The surface this binder covers, on a thioredoxin family protein from Desulfobacterales, is made mostly of loops, flanked by short stretches of helix. Against it lies a minibinder of 64 residues. Every structure and outcome here is a computational prediction, and none comes from an assay.

Here is the target: MGEPIEAEKPQGLEVKVLGPGCPNCEKLEQMVYQVMETENIIGSVEHVRDLEEIASYGLVGLPALVINGEVKSVGRFPRESQLRDWFEQAAVHGH

And here is the starting binder: SRRIYIYFIAVDKNGNEFPFFRVEAEEEDAEEVKEETYELARLIARREGLRIVGAEFRYPDDDQ

Modelled complex:
């Protein structure tokens, strides 16, 4: 009998790109898909465009990136290498 | 293509003005992105008790 580990968090990576359908947020979404494909990471990507939903995060910039419920970037375009690091950390329970 | 920041400027109830909401975009898209993000900036500012009073474009200059 092993120690129970709570698996209440999703089993795969959950990524949200926040922004109305502007070109900038679409490019970030494309980069997210590309990194996930290149790194063979299983997960979901949602581009949140609903203004009330985005506003509920209370963020002060765009684009914004949320990984497994944690805001990782606001008001700037992350580098591909930073995405990879965040995705790798998230796959190990986001330490 | 060159990157640009769009700063939406807010005012609080004490009359203090400050950059409140920053959007990074490519310069060639700047006006479109400003138009498409303005209502979100206003909505977020309103939730914080602020009003948007303008917007400014600034290059994310390569630090001097």
């Amino acid at each position: 009998m092993g120690e129970p580990i709570e698996a209440e968090k999703p089993q795969g990576l959950e990524v949200k790109v926040l922004g109305p359908g502007c070109p900038n947020c679409e490019k970030l979404e494309q980069m997210v898909y590309q990194v996930m494909e290149t790194e063979n990471i299983i997960g979901s990507v949602e581009h949140v465009r609903d203004l009330e939903e985005i506003a509920s995060y209370g963020l002060v910039g765009l684009p914004a990136l949320v990984i497994n419920g944690e805001v990782k970037s606001v008001g700037r375009f992350p580098r591909e290498s930073q995405l990879r690091d965040w995705f790798e950390q998230a796959a190990v329970h986001g330490h | 293509s060159r990157r640009i920041y769009i700063y939406f400027i807010a005012v609080d109830k004490n009359g203090n003005e400050f950059p409140f909401f920053r959007v990074e975009a490519e310069e060639e898209d700047a006006e479109e992105v400003k138009e498409e993000t303005y209502e979100l900036a206003r909505l977020i500012a309103r939730r914080e008790g602020l009003r948007i009073v303008g917007a400014e474009f600034r290059y994310p200059d390569d630090d001097q």

The binder's second strand runs along target residues V60 to L62, with backbone hydrogen bonds from its R22 and E24. Its helix reaches from the target's C22 and P23 across to L51 and A55. Each round mutates the parent, meaning the best design so far, and is judged against it.

## Round 1: R22H and R47H

Binder R22 pairs with the target's backbone, hydrogen-bonds to G75 and sits near the like-charged R76. Binder R47 forms a salt bridge with target E52 and rests on A55. With histidine at both, predicted affinity falls. H22 keeps the backbone pairing, but H47 holds no steady contact, and binder E26 stops packing on target K27. The lost bridge may matter, though we cannot separate the mutations.

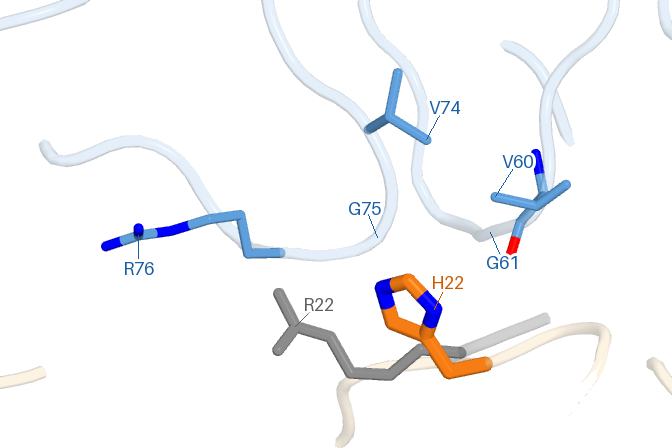
R22H beside target V60, G75 and R76, with the old side chain gray, the new one orange and target residues blue. Dashes in these pictures mark polar contacts in a single prediction; only those that persist from model to model count as bonds in the text.

## Round 2: F20D

On the binder's second strand, F20 packs against target V60. Aspartate here makes the design far less likely to bind, by the model. D20 hardly reaches the valine. Presumably a short, charged side chain cannot replace a broad hydrophobic ring.

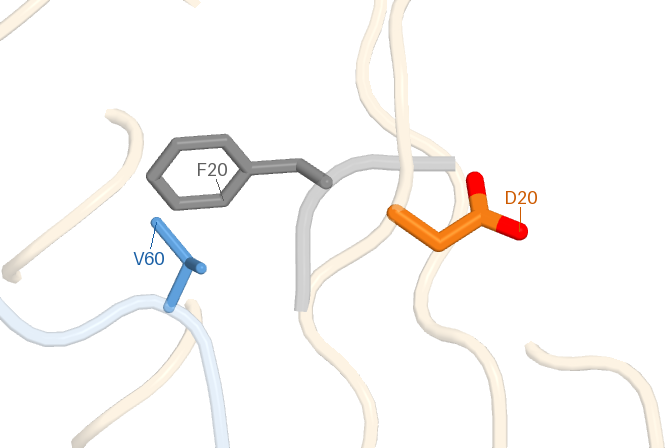
F20D next to target V60.

## Round 3: F20V and I44F

F20 again gives up its ring over target V60, while the helix's I44, which touches target A55, acquires one. The pair is predicted to impair binding. V20 only grazes V60, and F44 moves onto target L59 and V60. Being hydrophobic may not be enough at position 20, although F44 could share the blame.

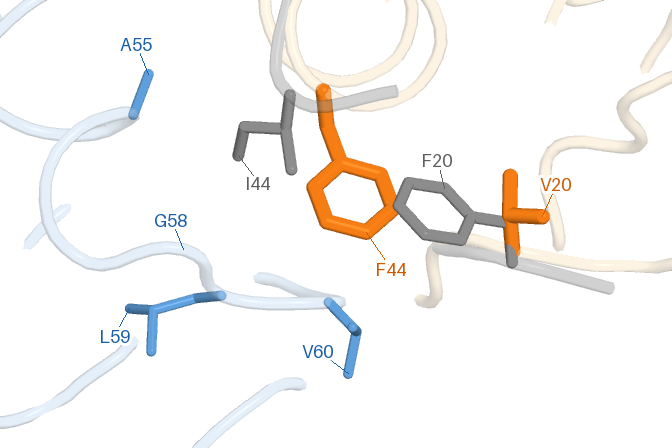
I44F and F20V with target A55, G58, L59 and V60.

## Round 4: E26W and R47H

Binder E26, on the strand, forms a salt bridge with target K27, and R47 has its own with E52. Predicted affinity holds about level. W26 lies against target K27 and F77, while H47 just brushes A55. Either the new packing offsets the lost bridges, or they contribute little.

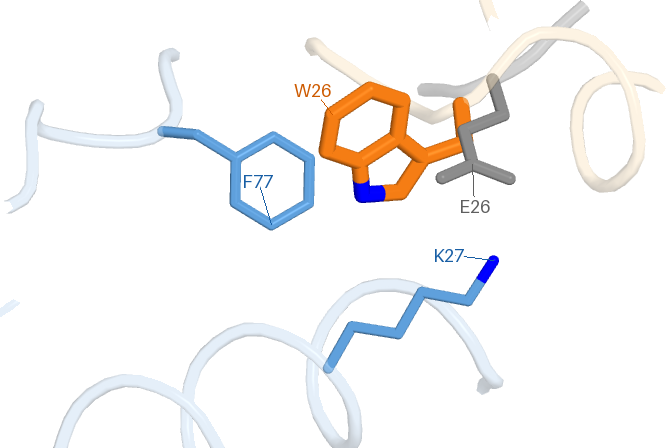
E26W with target K27 and F77.

## Round 5: E24Y and I44F

Besides its backbone bonds, binder E24 packs on target R76 and F77 and hydrogen-bonds to the backbone of F77. I44 sits on target A55. This variant is less likely to bind, by the model. Y24 adds packing on target N24 and P63 but loses the F77 bond, and F44 spreads over I54, A55, G58 and L59. More contact is no guarantee of a better fit.

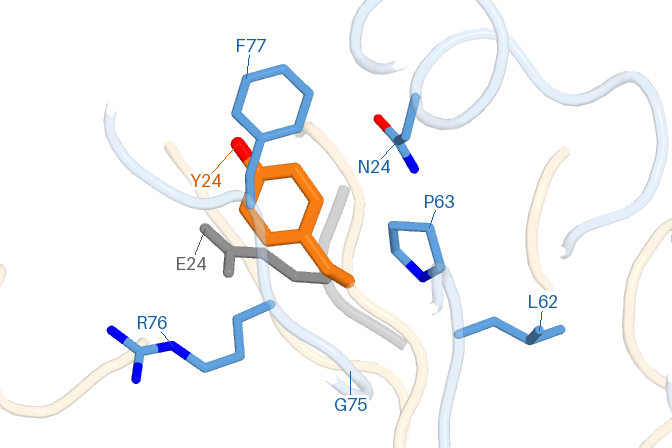
E24Y among target N24, P63, R76 and F77.

## Round 6: F20M and V23T

Both positions are on the binder's strand, F20 against target V60 and V23 against L62. Predicted affinity falls sharply. T23 still packs on L62, but M20 scarcely meets V60, and binder E26 loses its packing on target K27. Like aspartate and valine, methionine fails to cover V60, which makes it the likelier culprit.

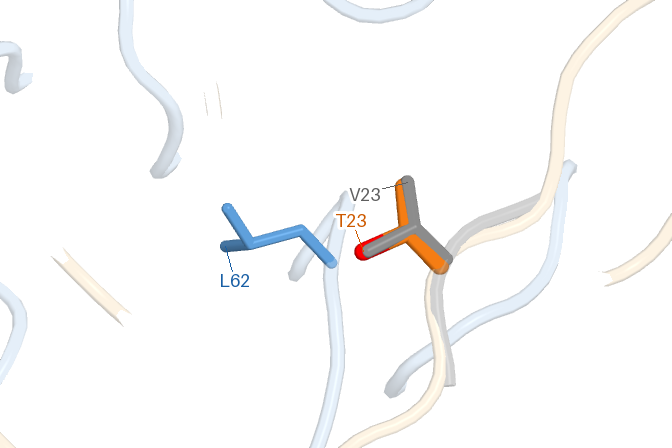
V23T beside target L62.

## Round 7: E48R

E48, on the binder's helix, has no steady contact with the target. Arginine is predicted to improve binding, and this design becomes the parent. R48 hydrogen-bonds to the backbone of target G58. A plausible reason is that arginine can donate to a backbone carbonyl, which glutamate cannot.

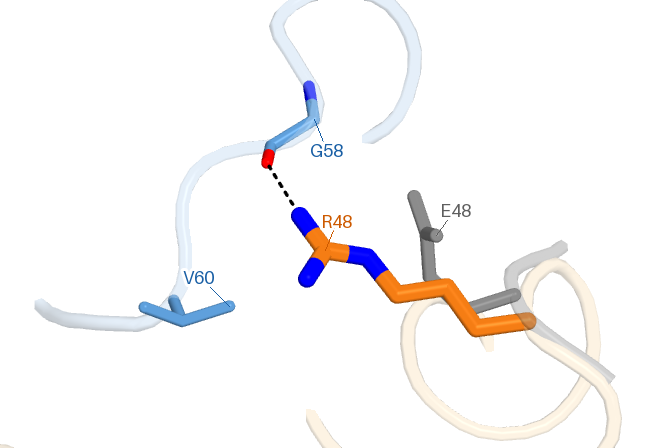
E48R near target G58 and V60.

## Round 8: T37W

From the helix, binder T37 packs against target L62. With tryptophan, the design is much less likely to bind, by the model. No reliable bound arrangement emerges, so we have no new contacts to read. The large ring probably does not fit where threonine did.

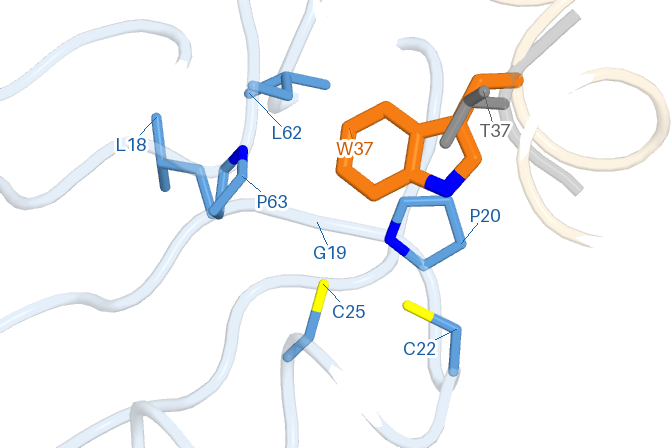
T37W with target P20, C22, L62 and P63.

## Round 9: R22M and T37V

Binder R22 pairs with the target's backbone and hydrogen-bonds to G75, while T37 touches L62. Together the mutations are predicted to impair binding severely. M22 keeps the pairing but merely packs on G75, and V37 touches target P20 as well as L62. Elsewhere, binder Y5 and E24 gain hydrogen bonds and R3 loses one. Removing polar groups may be costly, but the contacts do not explain so large a drop.

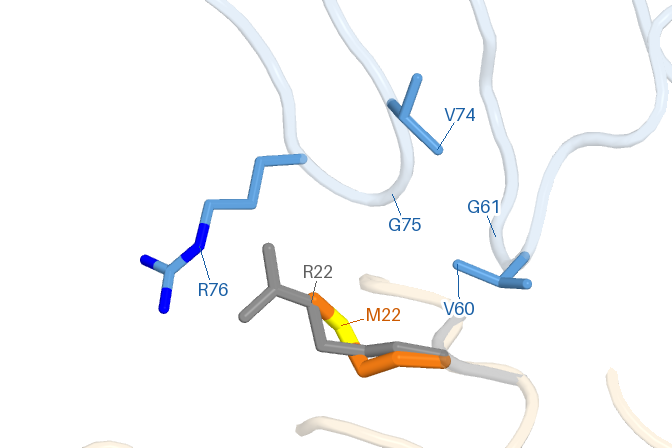
R22M with target V60, G75 and R76.

## Round 10: V23A and R47V

Binder V23 rests on target L62. In this parent, R47 bridges to target E52 and both packs on A55 and bonds to its backbone. Predicted affinity goes down. A23 is almost clear of L62, binder T37 loses that leucine too, and V47 has no stable contact. Both replacements seem too short for the job.

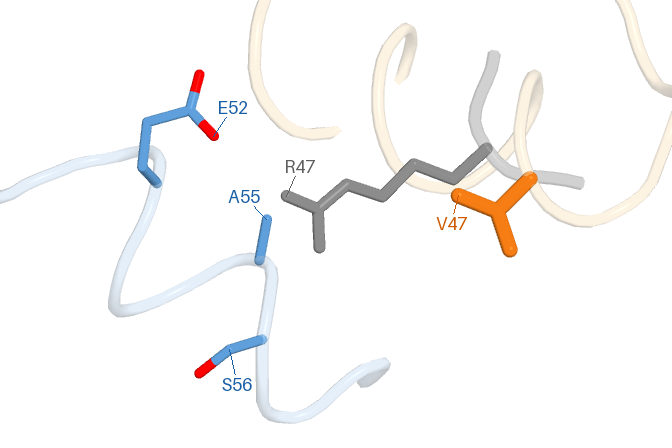
R47V near target E52, A55 and S56.

## Round 11: E32I

The helix's E32 packs on target P23. Isoleucine leaves the design about as likely to bind, by the model, and the parent stays. I32 makes no lasting contact, suggesting that this touch on the proline is dispensable.

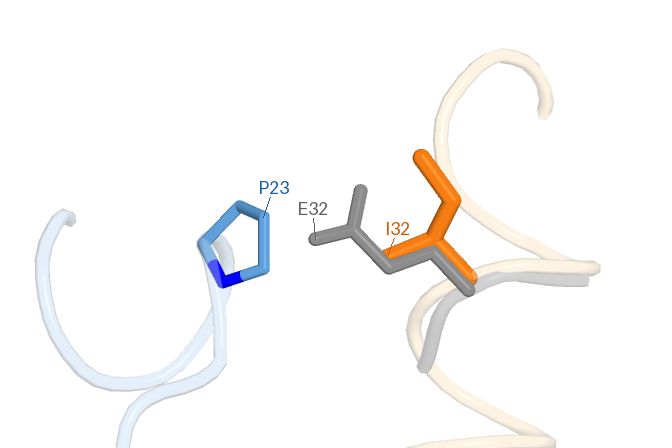
E32I near target P23.

## Round 12: A25T and E36L

Binder A25, on the strand, touches target N24, and E36, on the helix, touches target C22. Predicted affinity rises, and both mutations pass into the new parent. T25 and L36 keep the same partners. Leucine may suit the cysteine's nonpolar surface better than a carboxylate does, but neither mutation is tried alone.

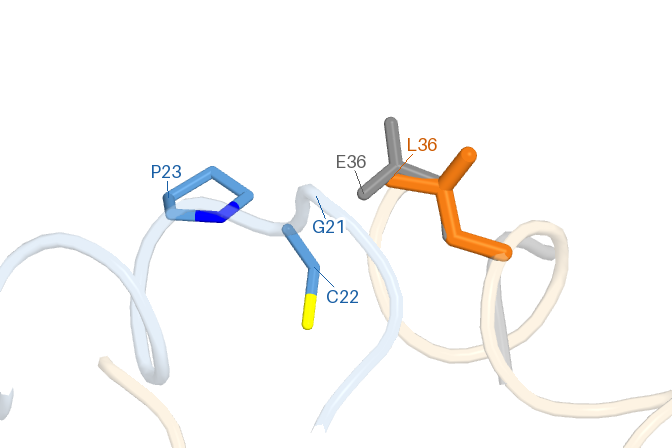
E36L with target G21, C22 and P23.

## Round 13: R3M and V11E

On the binder's first strand, R3 packs against target F77, while V11 has no steady partner. Predicted binding is essentially unchanged. M3 keeps the F77 contact and E11 finds none, so this packing apparently needs no positive charge.

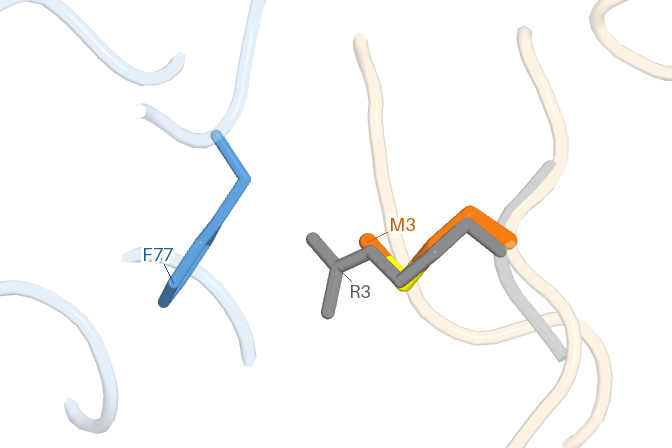
R3M beside target F77.

## Round 14: E24G and D29E

Binder E24 lies against target R76 and F77, while D29 packs on P23 and forms a salt bridge with K27. The model finds binding about equally likely. E29 preserves both interactions. G24 keeps its backbone bonds to target N24 and L62 and adds pairing with G75, while binder R3, Y5 and R22 gain contacts nearby. These may compensate for the missing side chain.

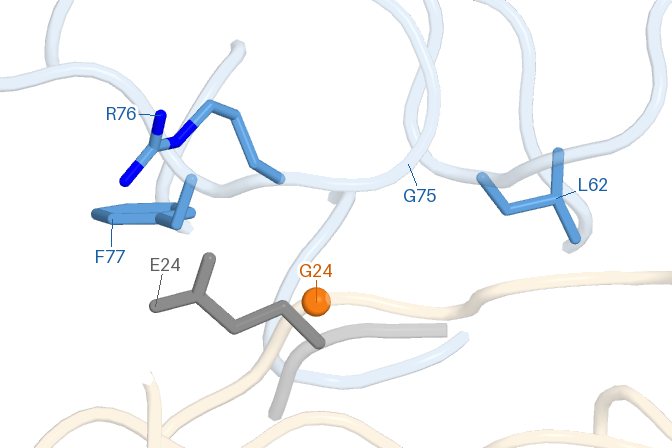
E24G with target L62, G75, R76 and F77.

## Round 15: V23T and V53I

Binder V23 packs on target L62, and V53, on the third strand, has no steady target contact. Predicted affinity stays about where it was. T23, similar in shape to valine, still meets L62, and I53 remains out of contact. That strengthens our suspicion of F20M in round 6, although the parent differs.

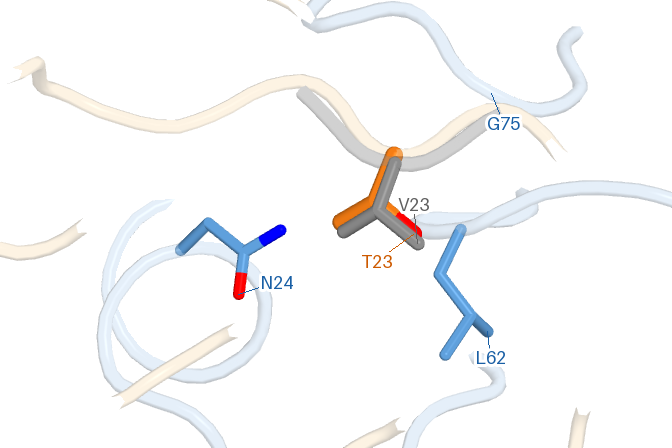
V23T with target N24, L62 and G75.

## Round 16: F21R and R48A

Binder F21 covers target V60, G61 and L62, and R48 bonds to the backbone of G58. The mutations are predicted to make little difference, and the parent stays. Yet the binder shifts. R21 touches only V60, A48 has no steady partner, and both F20's packing and R22's backbone pairing disappear. Instead, binder V23 meets target G61, E24 bridges to R76 and T25 bonds to G75. The new arrangement may compensate, so this says little about either position in the original one.

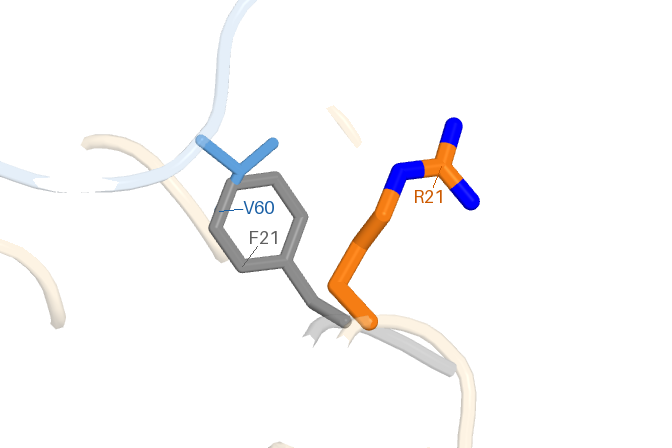
F21R near target V60, with the old binder laid onto the new pose.

## Round 17: R3Q and E32R

Binder R3 lies against target F77, and E32 against P23. This design is more likely to bind, by the model, and takes over as parent. Q3 hydrogen-bonds to target N24, R32 has no steady contact, and binder R22 is no longer close to target R76. The polar bond and reduced repulsion could both help, though neither mutation can claim the credit alone.

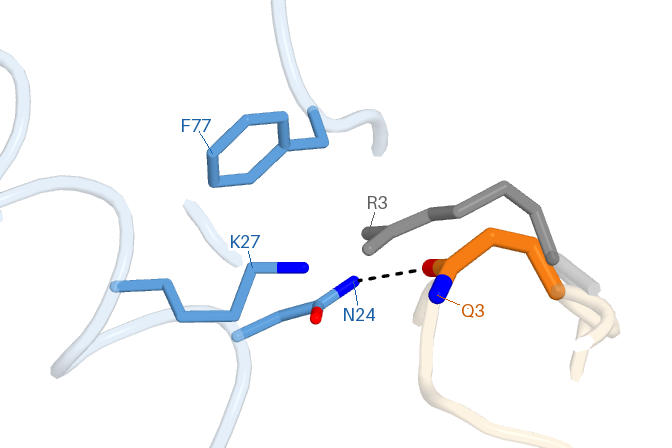
R3Q with target N24, K27 and F77.

## Round 18: T25L and R47T

Binder T25 now only skims target N24, while R47 packs on A55 and bonds to its backbone. Predicted affinity declines. L25 is just as marginal against N24, and T47 has no steady contact. Losing arginine's reach is the more visible change and may be the cause.

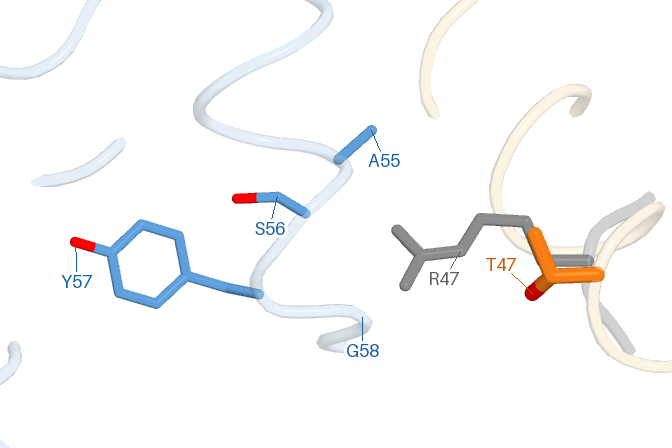
R47T near target A55, S56, Y57 and G58.

## What this target asks for

The best design comes from round 17 and carries R3Q, A25T, E32R, E36L and E48R. By the model, it is far more likely to bind than the start, and its interface is predicted with confidence.

Its sequence is: SRQIYIYFIAVDKNGNEFPFFRVETEEEDAERVKELTYELARLIARRRGLRIVGAEFRYPDDDQ

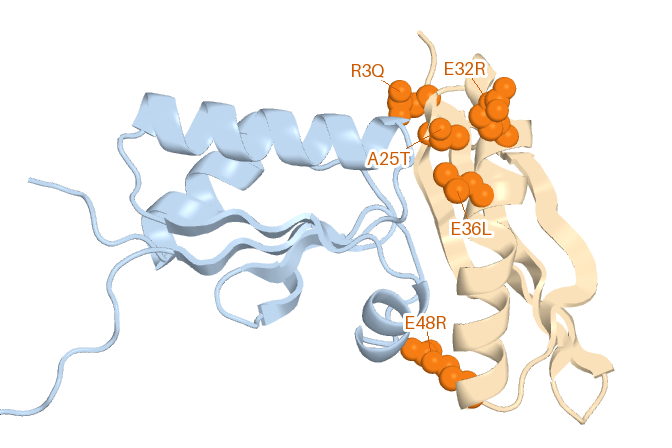
The final complex, target pale blue and binder pale orange, with side chains that differ from the start as orange spheres.

The predictions favor a binder strand that pairs with target V60 and L62 through positions 22 and 24. In this arrangement they favor phenylalanine at 20 over V60, with F21 alongside, and a valine-sized residue at 23 against L62. Arginine remains the choice at 22, although its replacements are never tried alone.

On the binder's helix, the favored design keeps a small threonine at 37 and aliphatic side chains at 36, 40, 43 and 44, facing target C22, L62, I54 and A55. Arginines at 47 and 48 reach the backbone of target A55 and G58, with the clearer evidence for 48. At the rim, binder Q3 and E26 offer polar partners to target N24 and K27, while position 32 appears tolerant.

The predictions argue against aspartate at 20 and tryptophan at 37. Less firmly, because these come in pairs, they discourage other replacements for F20, alanine at 23, aromatic rings at 24 and 44, and short side chains at 47.